The target was a BON domain-containing protein from Chitinophagaceae, possibly just one domain of it: MAKLDEKDAARLRAHEDQKIEQEINRKLSAVMAWDTSDIQITIHDGTVLLEGTVADTKAAEQTVLVVFTVRGVRKIENKIRIRRERMASTVSRSDSDFTSMSDEDQEKDKDE

The starting binder was an antibody Fv, with heavy and light chains each numbered sequentially: VH: QVQLQESGPGLVKPSETLSLTCTVSGYSNSGVYLYNWIRQPFGKGLEWMGYILAFGITQFNPSLKNRVTISRDTSKNQFSLKLSSVTAADTAVYYCARTSITSPENYWGQGTTVTVSS VL: DIQMTQSPSSLSASVGDRVTITCRASQDIYDNLNWYQQKPGKAPKLLIYYADELQSGVPSRFSGSGSGTDYTFTISSLQPEDIATYFCQQRSPDSVTFGGGTKLEIK

Computed backbone of the complex, before any changes:
């Protein structure tokens, strides 16, 4: 049982990866609040690698949270990049509450 | 670098609501965090009570579900626990903890003892 | 709801001994299993995450293994400072469950 079950377990794990990927894609395609169309997912043995781009840090964090809710996920590697460096933000932004990319500069853009 | 500190009353009367606050201070890397409450009766095991995620999503221990509320005030870097209708069985050390979904970050407060007594 | 059964509940061993503690989950937890060390009067300290990954700063004599529902924590050569209670902990999206703990003593 042990050795044959180990090979069968590996095949079941690969099958589980396909189910996890399908569920992640289903949940991300249902997202309305941010653009998920450039998210790329690679899964191996329950480890989910997230790549691609989103508009801002909040969208990246929300994408990680969506993946976290999928059963069977063991580990999440977040390599999503922010395509809008721009927050960029110009000195002409009317949002006078613009937080600087100061010397500790972590907003941040959250410039929120 | 990150520090968590529990605060609140150490003595609560039966049938009342236990209320604790955890203050998170120090430098934080960006990340996706879980803000947990865990308790431990003296000489006994650890019991997870629940957590709150970013954006207000919560999960609670089913055995405590109808008595526990967890909330977060991001402007004060705080999150709070309320446990209603307490009895002597709720006497324990209460810990707050911040954990991460994508990294091994695991920070705990020192714990605060709450005694439920007439 | 996921239950964690940890054994033994207490263990006495000599310095230099290999110590093994086990946890069994009531269902597959996909390696989302942590091991904690707790010394009296202190908060738990994370030693092992994702079943077998050693936390930064933790001595290499500590290790974890297992998958599915069966997980093992090992101290390869027990040291006097390892006196503590050890807990396993599963984390799923909707729950966190600790094992009952193993009190480890030096005889």
């Amino acid at each position: 049982m042990a050795k044959l079950d180990e090979k069968d377990a590996a095949r079941l794990r690969a099958h589980e990866d396909q189910k996890i990927e399908q569920e992640i894609n289903r949940k991300l395609s249902a997202v309305m609040a941010w653009d998920t169309s450039d998210i790329q997912i690679t899964i191996h043995d329950g480890t989910v690698l997230l790549e691609g781009t989103v508009a801002d840090t909040k969208a990246a964090e929300q994408t990680v949270l969506v993946v976290f809710t999928v059963r069977g996920v063991r580990k999440i590697e977040n390599k999503i990049r922010i395509r809008r460096e721009r927050m960029a933000s110009t000195v002409s932004r009317s949002d006078s509450d613009f937080t600087s990319m100061s010397d500790e500069d972590q907003e941040k853009d959250k410039d929120e | 670098q990150v520090q968590l500190q529990e605060s609140g009353p150490g003595l609560v009367k039966p049938s009342e609501t236990l209320s604790l606050t955890c203050t998170v201070s120090g430098y934080s890397n960006s990340g996706v965090y879980l803000y947990n409450w865990i308790r431990q009766p003296f000489g006994k095991g650890l019991e997870w009570m629940g957590y709150i995620l970013a954006f207000g999503i919560t999960q609670f221990n089913p055995s405590l579900k109808n008595r526990v509320t967890i909330s977060r005030d991001t402007s004060k870097n705080q999150f709070s626990l309320k446990l209603s209708s307490v009895t002597a069985a709720d006497t324990a050390v209460y810990y707050c903890a911040r954990t991460s979904i994508t990294s091994p970050e695991n920070y705990w407060g020192q714990g605060t003892t709450v005694t439920v007594s007439s | 709801d996921i239950q964690m059964t940890q054994s033994p509940s207490s263990l006495s061993a000599s310095v230099g001994d290999r110590v093994t503690i086990t946890c069994r989950a009531s269902q597959d937890i996909y390696d989302n299993l942590n091991w904690y060390q707790q010394k009296p009067g202190k908060a738990p300290k994370l030693l092992i995450y994702y079943a077998d990954e050693l936390q930064s700063g933790v001595p290499s004599r500590f290790s974890g293994s297992g998958s599915g529902t069966d997980y093992t924590f090992t101290i390869s050569s027990l040291q006097p400072e390892d006196i503590a209670t050890y807990f396993c902990q599963q984390r799923s999206p909707d729950s966190v469950t600790f094992g009952g703990g193993t009190k480890l003593e030096i005889k």

The site on the target comprised a helical face (Lys58, Glu61, Gln62, Val64, Leu65, Phe68, Thr69), a loop (Arg71 to Arg74) and a strand (Lys75, Ile76, Asn78). Below, binder residues are marked heavy or light, and the parent sequence is the best design so far. All structures and binding outcomes were computed, not measured.

## Step 1: heavy 101 and light 93

Heavy Ile101→Thr / light Pro93→Asp made predicted binding far weaker. Both original residues lay against target Phe68, and the proline also touched Thr69. The variant could not be placed reliably on the target. Polar groups beside a phenyl ring were plausibly costly, but neither mutation could be blamed individually.

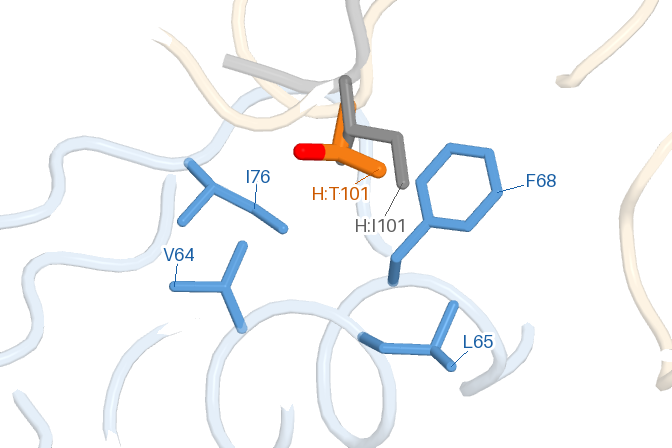
Heavy Ile101→Thr, with the old side chain gray, the new one orange, and target Val64, Leu65, Phe68 and Ile76 blue. In every panel, a dashed line is a polar contact in that particular model; the text counts only contacts that most of the models share.

## Step 2: heavy 29

Heavy Asn29→Thr left predicted affinity about the same. Neither side chain in this CDR-H1 position made a lasting contact with the target, so there was probably little to gain or lose.

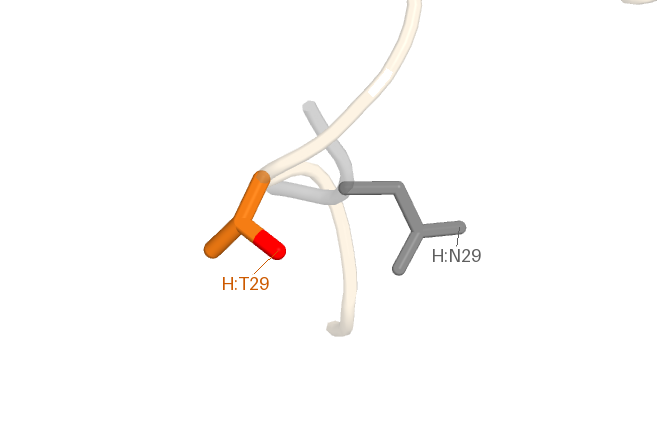
Heavy Asn29→Thr, with no target residue near enough to draw.

## Step 3: light 31

With light Asp31→Gly, the prediction came out level with the parent sequence. The CDR-L1 aspartate had formed a salt bridge with target Arg74, which glycine only grazed. The binder resettled and light Tyr30 gained a hydrogen bond to target Arg71, perhaps offsetting the loss.

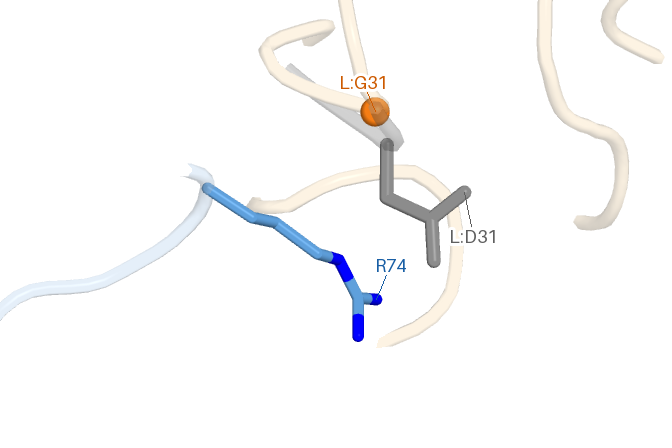
Light Asp31→Gly beside target Arg74.

## Step 4: light 28 and 30

Light Asp28→Ser / light Tyr30→Gln gave a poorer predicted binder. Position 28 had no stable target contact in either form. Tyr30 had rested on target Gly72, whereas glutamine lay against Arg74. Glycine leaves its backbone exposed to a flat ring, so losing that fit may have mattered, although the mutations were not separated.

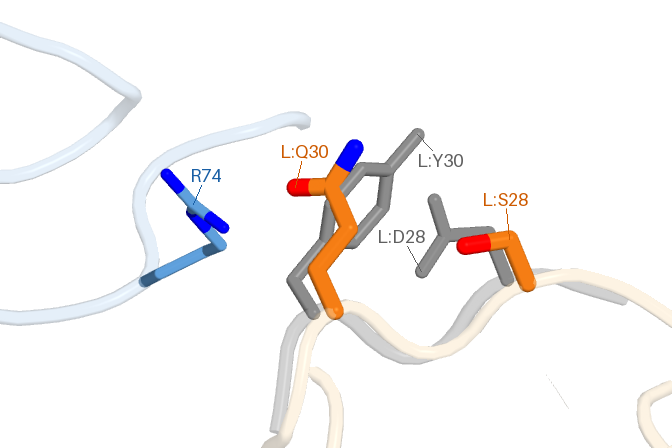
Light Asp28→Ser / light Tyr30→Gln with target Arg74, the old binder overlaid on the new pose.

## Step 5: heavy 101

Heavy Ile101→Phe was predicted to destabilize the complex severely. The CDR-H3 isoleucine's contact with target Phe68 gave way to an uncertain binding arrangement. Since phenylalanine is also hydrophobic, the likely problem was shape: a broad, rigid ring replaced a compact, branched chain.

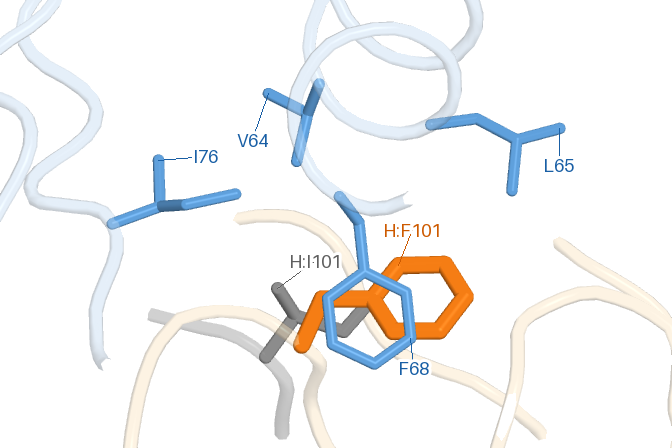
Heavy Ile101→Phe among target Val64, Leu65, Phe68 and Ile76.

## Step 6: heavy 55 and light 91

Heavy Phe55→Leu / light Arg91→Met fell behind in the prediction. Leucine kept the CDR-H2 contacts with target Lys58 and Gln62, but methionine only brushed Phe68, against which the arginine had packed. Arginine can lay its flat guanidinium group on an aromatic ring, though either mutation could have caused the decline.

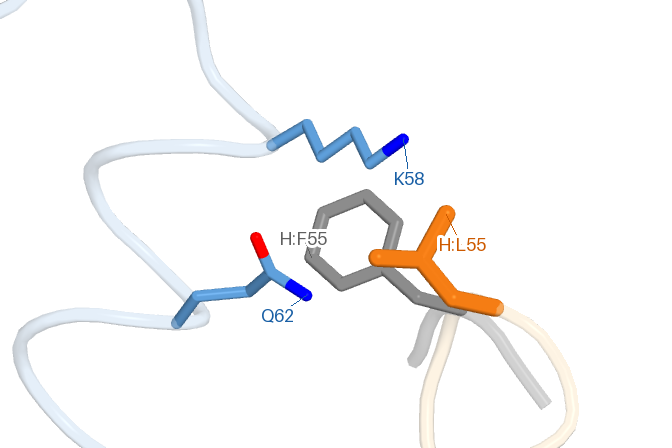
Heavy Phe55→Leu with target Lys58 and Gln62, the old binder overlaid on the new pose.

## Step 7: heavy 32 and light 30

Predicted affinity was lower with heavy Val32→Leu / light Tyr30→His. Leucine touched target Glu61 and Val64, as valine had. Histidine lost the tyrosine's seat on target Gly72 and made only glancing contact with Glu16 and Arg74. That cast suspicion on position 30 without clearing the leucine.

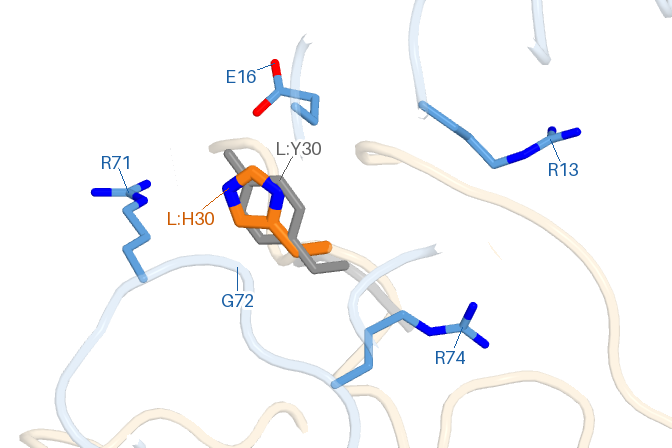
Light Tyr30→His near target Glu16, Gly72 and Arg74.

## Step 8: heavy 31

Heavy Gly31→Ser made no appreciable difference to predicted binding. Glycine had just skimmed target Glu61, and serine found no consistent partner, suggesting that this position contributed little.

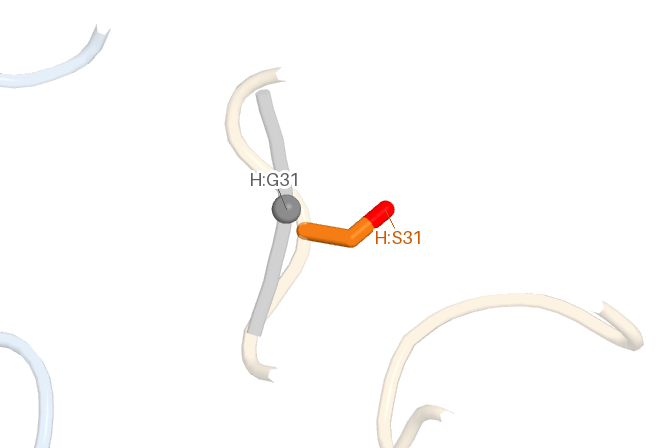
Heavy Gly31→Ser, the old binder overlaid on the new pose, with no target residue near enough to draw.

## Step 9: heavy 55

Heavy Phe55→Tyr was about as good a predicted binder as the parent sequence. The ring's partners on the target changed from Lys58 and Gln62 to Thr57 and Lys58. These polar surroundings apparently tolerated a hydroxyl, while the ring could still lie against the lysine.

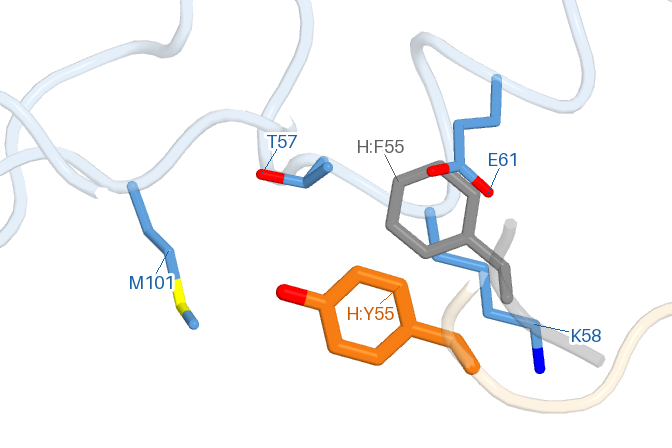
Heavy Phe55→Tyr near target Thr57, Lys58 and Glu61, the old binder overlaid on the new pose.

## Step 10: heavy 101

After heavy Ile101→His, predicted affinity was much lower. Isoleucine had packed against target Phe68, but the variant had no dependable placement. Histidine is both planar and polar. Together with the phenylalanine result, this suggested a space suited to an aliphatic side chain.

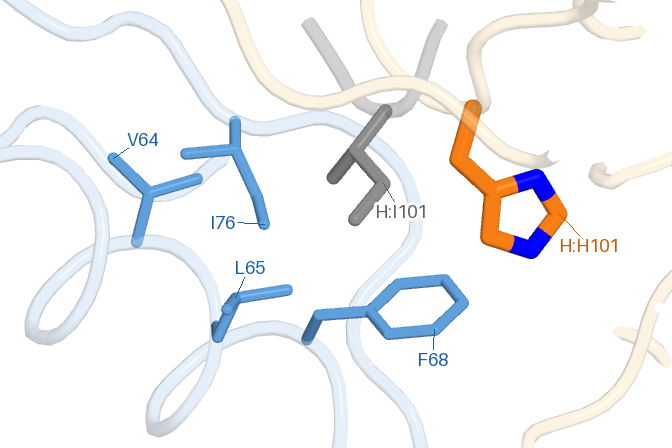
Heavy Ile101→His with target Val64, Leu65, Phe68 and Ile76, the variant overlaid on the earlier pose.

## Step 11: light 31

Light Asp31→Leu weakened predicted binding. Leucine still touched target Arg74 but could not form the salt bridge. Glycine had lost that bridge without penalty, so the cost may have come from placing nonpolar bulk beside a charged group with nothing in return.

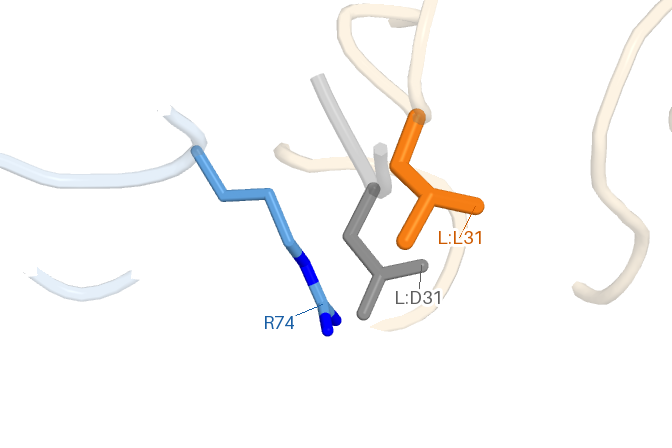
Light Asp31→Leu beside target Arg74.

## Step 12: light 30

Light Tyr30→Met was predicted to destabilize the complex. Methionine retained the contact with target Gly72, so simply reaching that residue was not enough. A flexible chain probably covered the loop less well than tyrosine's broad ring, consistent with the glutamine and histidine variants.

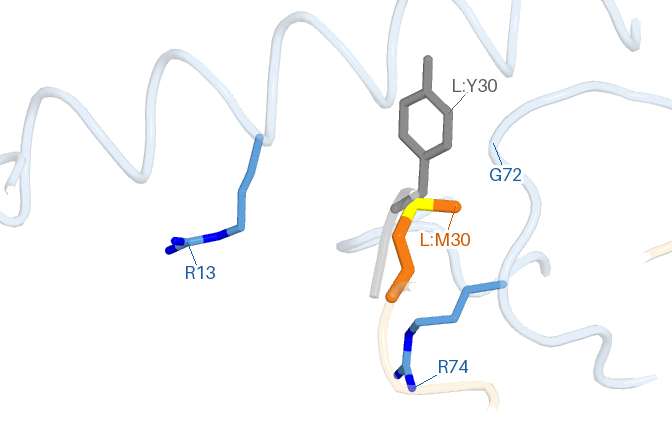
Light Tyr30→Met near target Arg13, Gly72 and Arg74.

## Step 13: heavy 102 and light 31

Heavy Thr102→Ser / light Asp31→Asn came out behind in the prediction. Serine still met target Ile76, though without threonine's methyl group. Asparagine lost both the salt bridge and any regular contact with target Arg74. Either change might have contributed, and Step 3 cautioned against blaming the bridge alone.

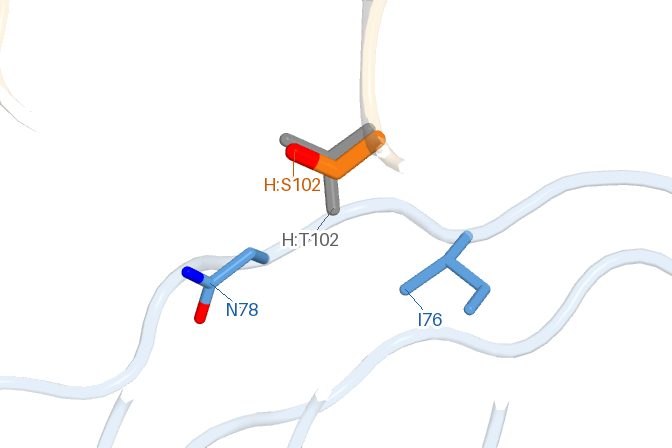
Heavy Thr102→Ser with target Ile76 and Asn78, the old binder overlaid on the new pose.

## Step 14: light 93

Light Pro93→Leu was a far poorer predicted binder. The CDR-L3 proline had sat against target Phe68 and Thr69, while the variant's placement was unreliable, leaving no contacts to explain the result. Hydrophobicity alone evidently did not suffice here.

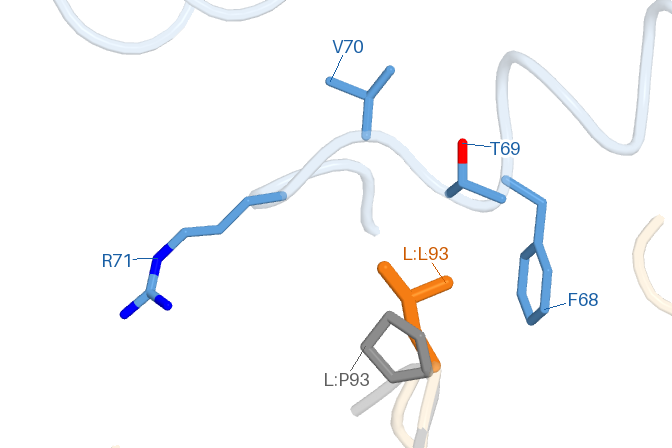
Light Pro93→Leu near target Phe68, Thr69, Val70 and Arg71.

## Step 15: light 93

Light Pro93→Tyr strengthened predicted binding. As the binder repositioned, tyrosine kept the contacts with target Phe68 and Thr69 and added Leu65. Proline itself was therefore dispensable. A flat ring may have fitted along the helix in a way that branched leucine or charged aspartate could not. This variant became the parent sequence.

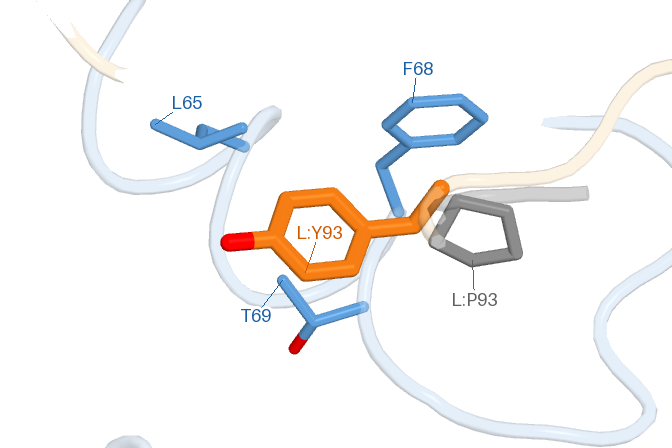
Light Pro93→Tyr with target Leu65, Phe68 and Thr69, the old binder overlaid on the new pose.

## Step 16: light 31 and 32

Light Asp31→Gly / light Asn32→Arg raised predicted affinity. Arginine preserved the asparagine's hydrogen bond to the backbone of target Val73 and also lay against Arg74, while glycine gave up the salt bridge. Despite their like charges, arginines can stack. Glycine alone had been neutral in an earlier parent sequence, which pointed to the arginine or to the combination. Both mutations were carried forward.

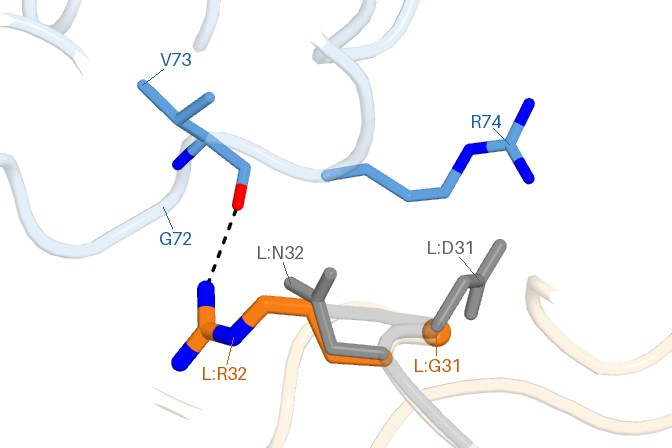
Light Asp31→Gly / light Asn32→Arg with target Gly72, Val73 and Arg74, the old binder overlaid on the new pose.

## Step 17: light 50 and 52

Light Tyr50→Ile / light Asp52→Asn left the predicted stability of the complex essentially unchanged. In CDR-L2, isoleucine kept the packing against target Arg74 and Lys75, along with a backbone hydrogen bond to Arg74. Position 52 remained marginal, and heavy Gly31 gained a backbone hydrogen bond to target Glu61. The ring appeared replaceable here, but the parent sequence was retained.

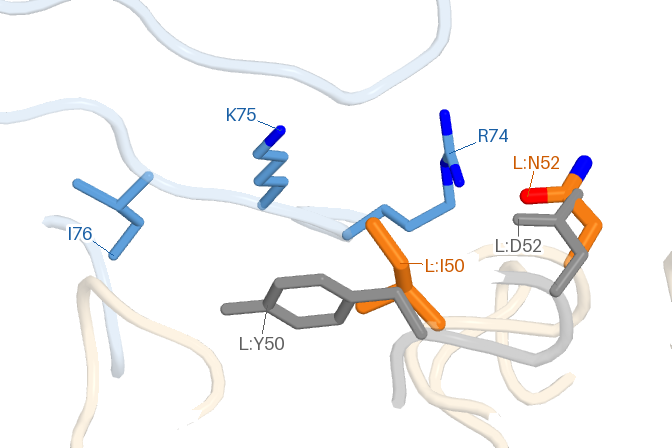
Light Tyr50→Ile / light Asp52→Asn near target Arg74, Lys75 and Ile76.

## What the predictions favored

The best design came from Step 16 and carried light Asp31→Gly / light Asn32→Arg / light Pro93→Tyr. Its modelled interface was confident, and its predicted binding was far stronger than at the start.

Final sequence: VH: QVQLQESGPGLVKPSETLSLTCTVSGYSNSGVYLYNWIRQPFGKGLEWMGYILAFGITQFNPSLKNRVTISRDTSKNQFSLKLSSVTAADTAVYYCARTSITSPENYWGQGTTVTVSS VL: DIQMTQSPSSLSASVGDRVTITCRASQDIYGRLNWYQQKPGKAPKLLIYYADELQSGVPSRFSGSGSGTDYTFTISSLQPEDIATYFCQQRSYDSVTFGGGTKLEIK

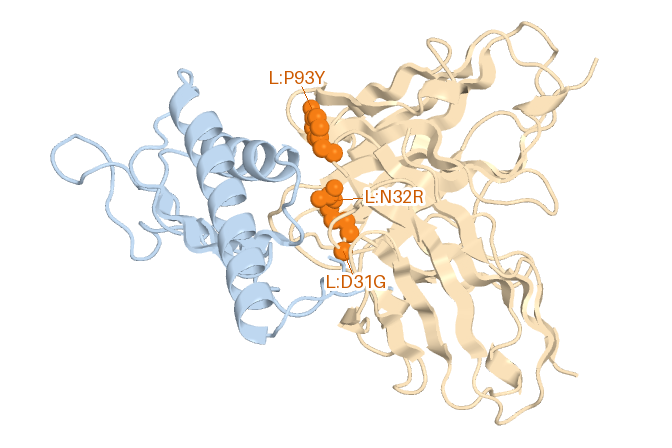
The final complex, with the target pale blue, the binder pale orange and the mutated side chains as orange spheres.

On the target helix, the predictions favored close packing around Val64, Leu65 and Phe68. Heavy Leu34, heavy Ile101, light Arg91 and light Tyr93 surrounded Phe68, with heavy Leu53 and Ile57 against Leu65 and heavy Val32 against Val64. Shape seemed decisive: isoleucine was preferred at heavy 101 and tyrosine at light 93. Near target Lys58, heavy 55 accepted either phenylalanine or tyrosine.

Along the target loop and strand, the predictions favored tyrosine at light 30 over Gly72, and glycine at light 31 paired with arginine at light 32, which bonded to the Val73 backbone. Light Tyr50 covered Arg74 and Lys75, light Glu53 formed a salt bridge with Lys75, and heavy Thr102 touched Ile76. A salt bridge to Arg74 was optional.

The predictions argued against rings at heavy 101, leucine at light 31 or 93, replacing light Tyr30, and putting polar residues at heavy 101 and light 93 together.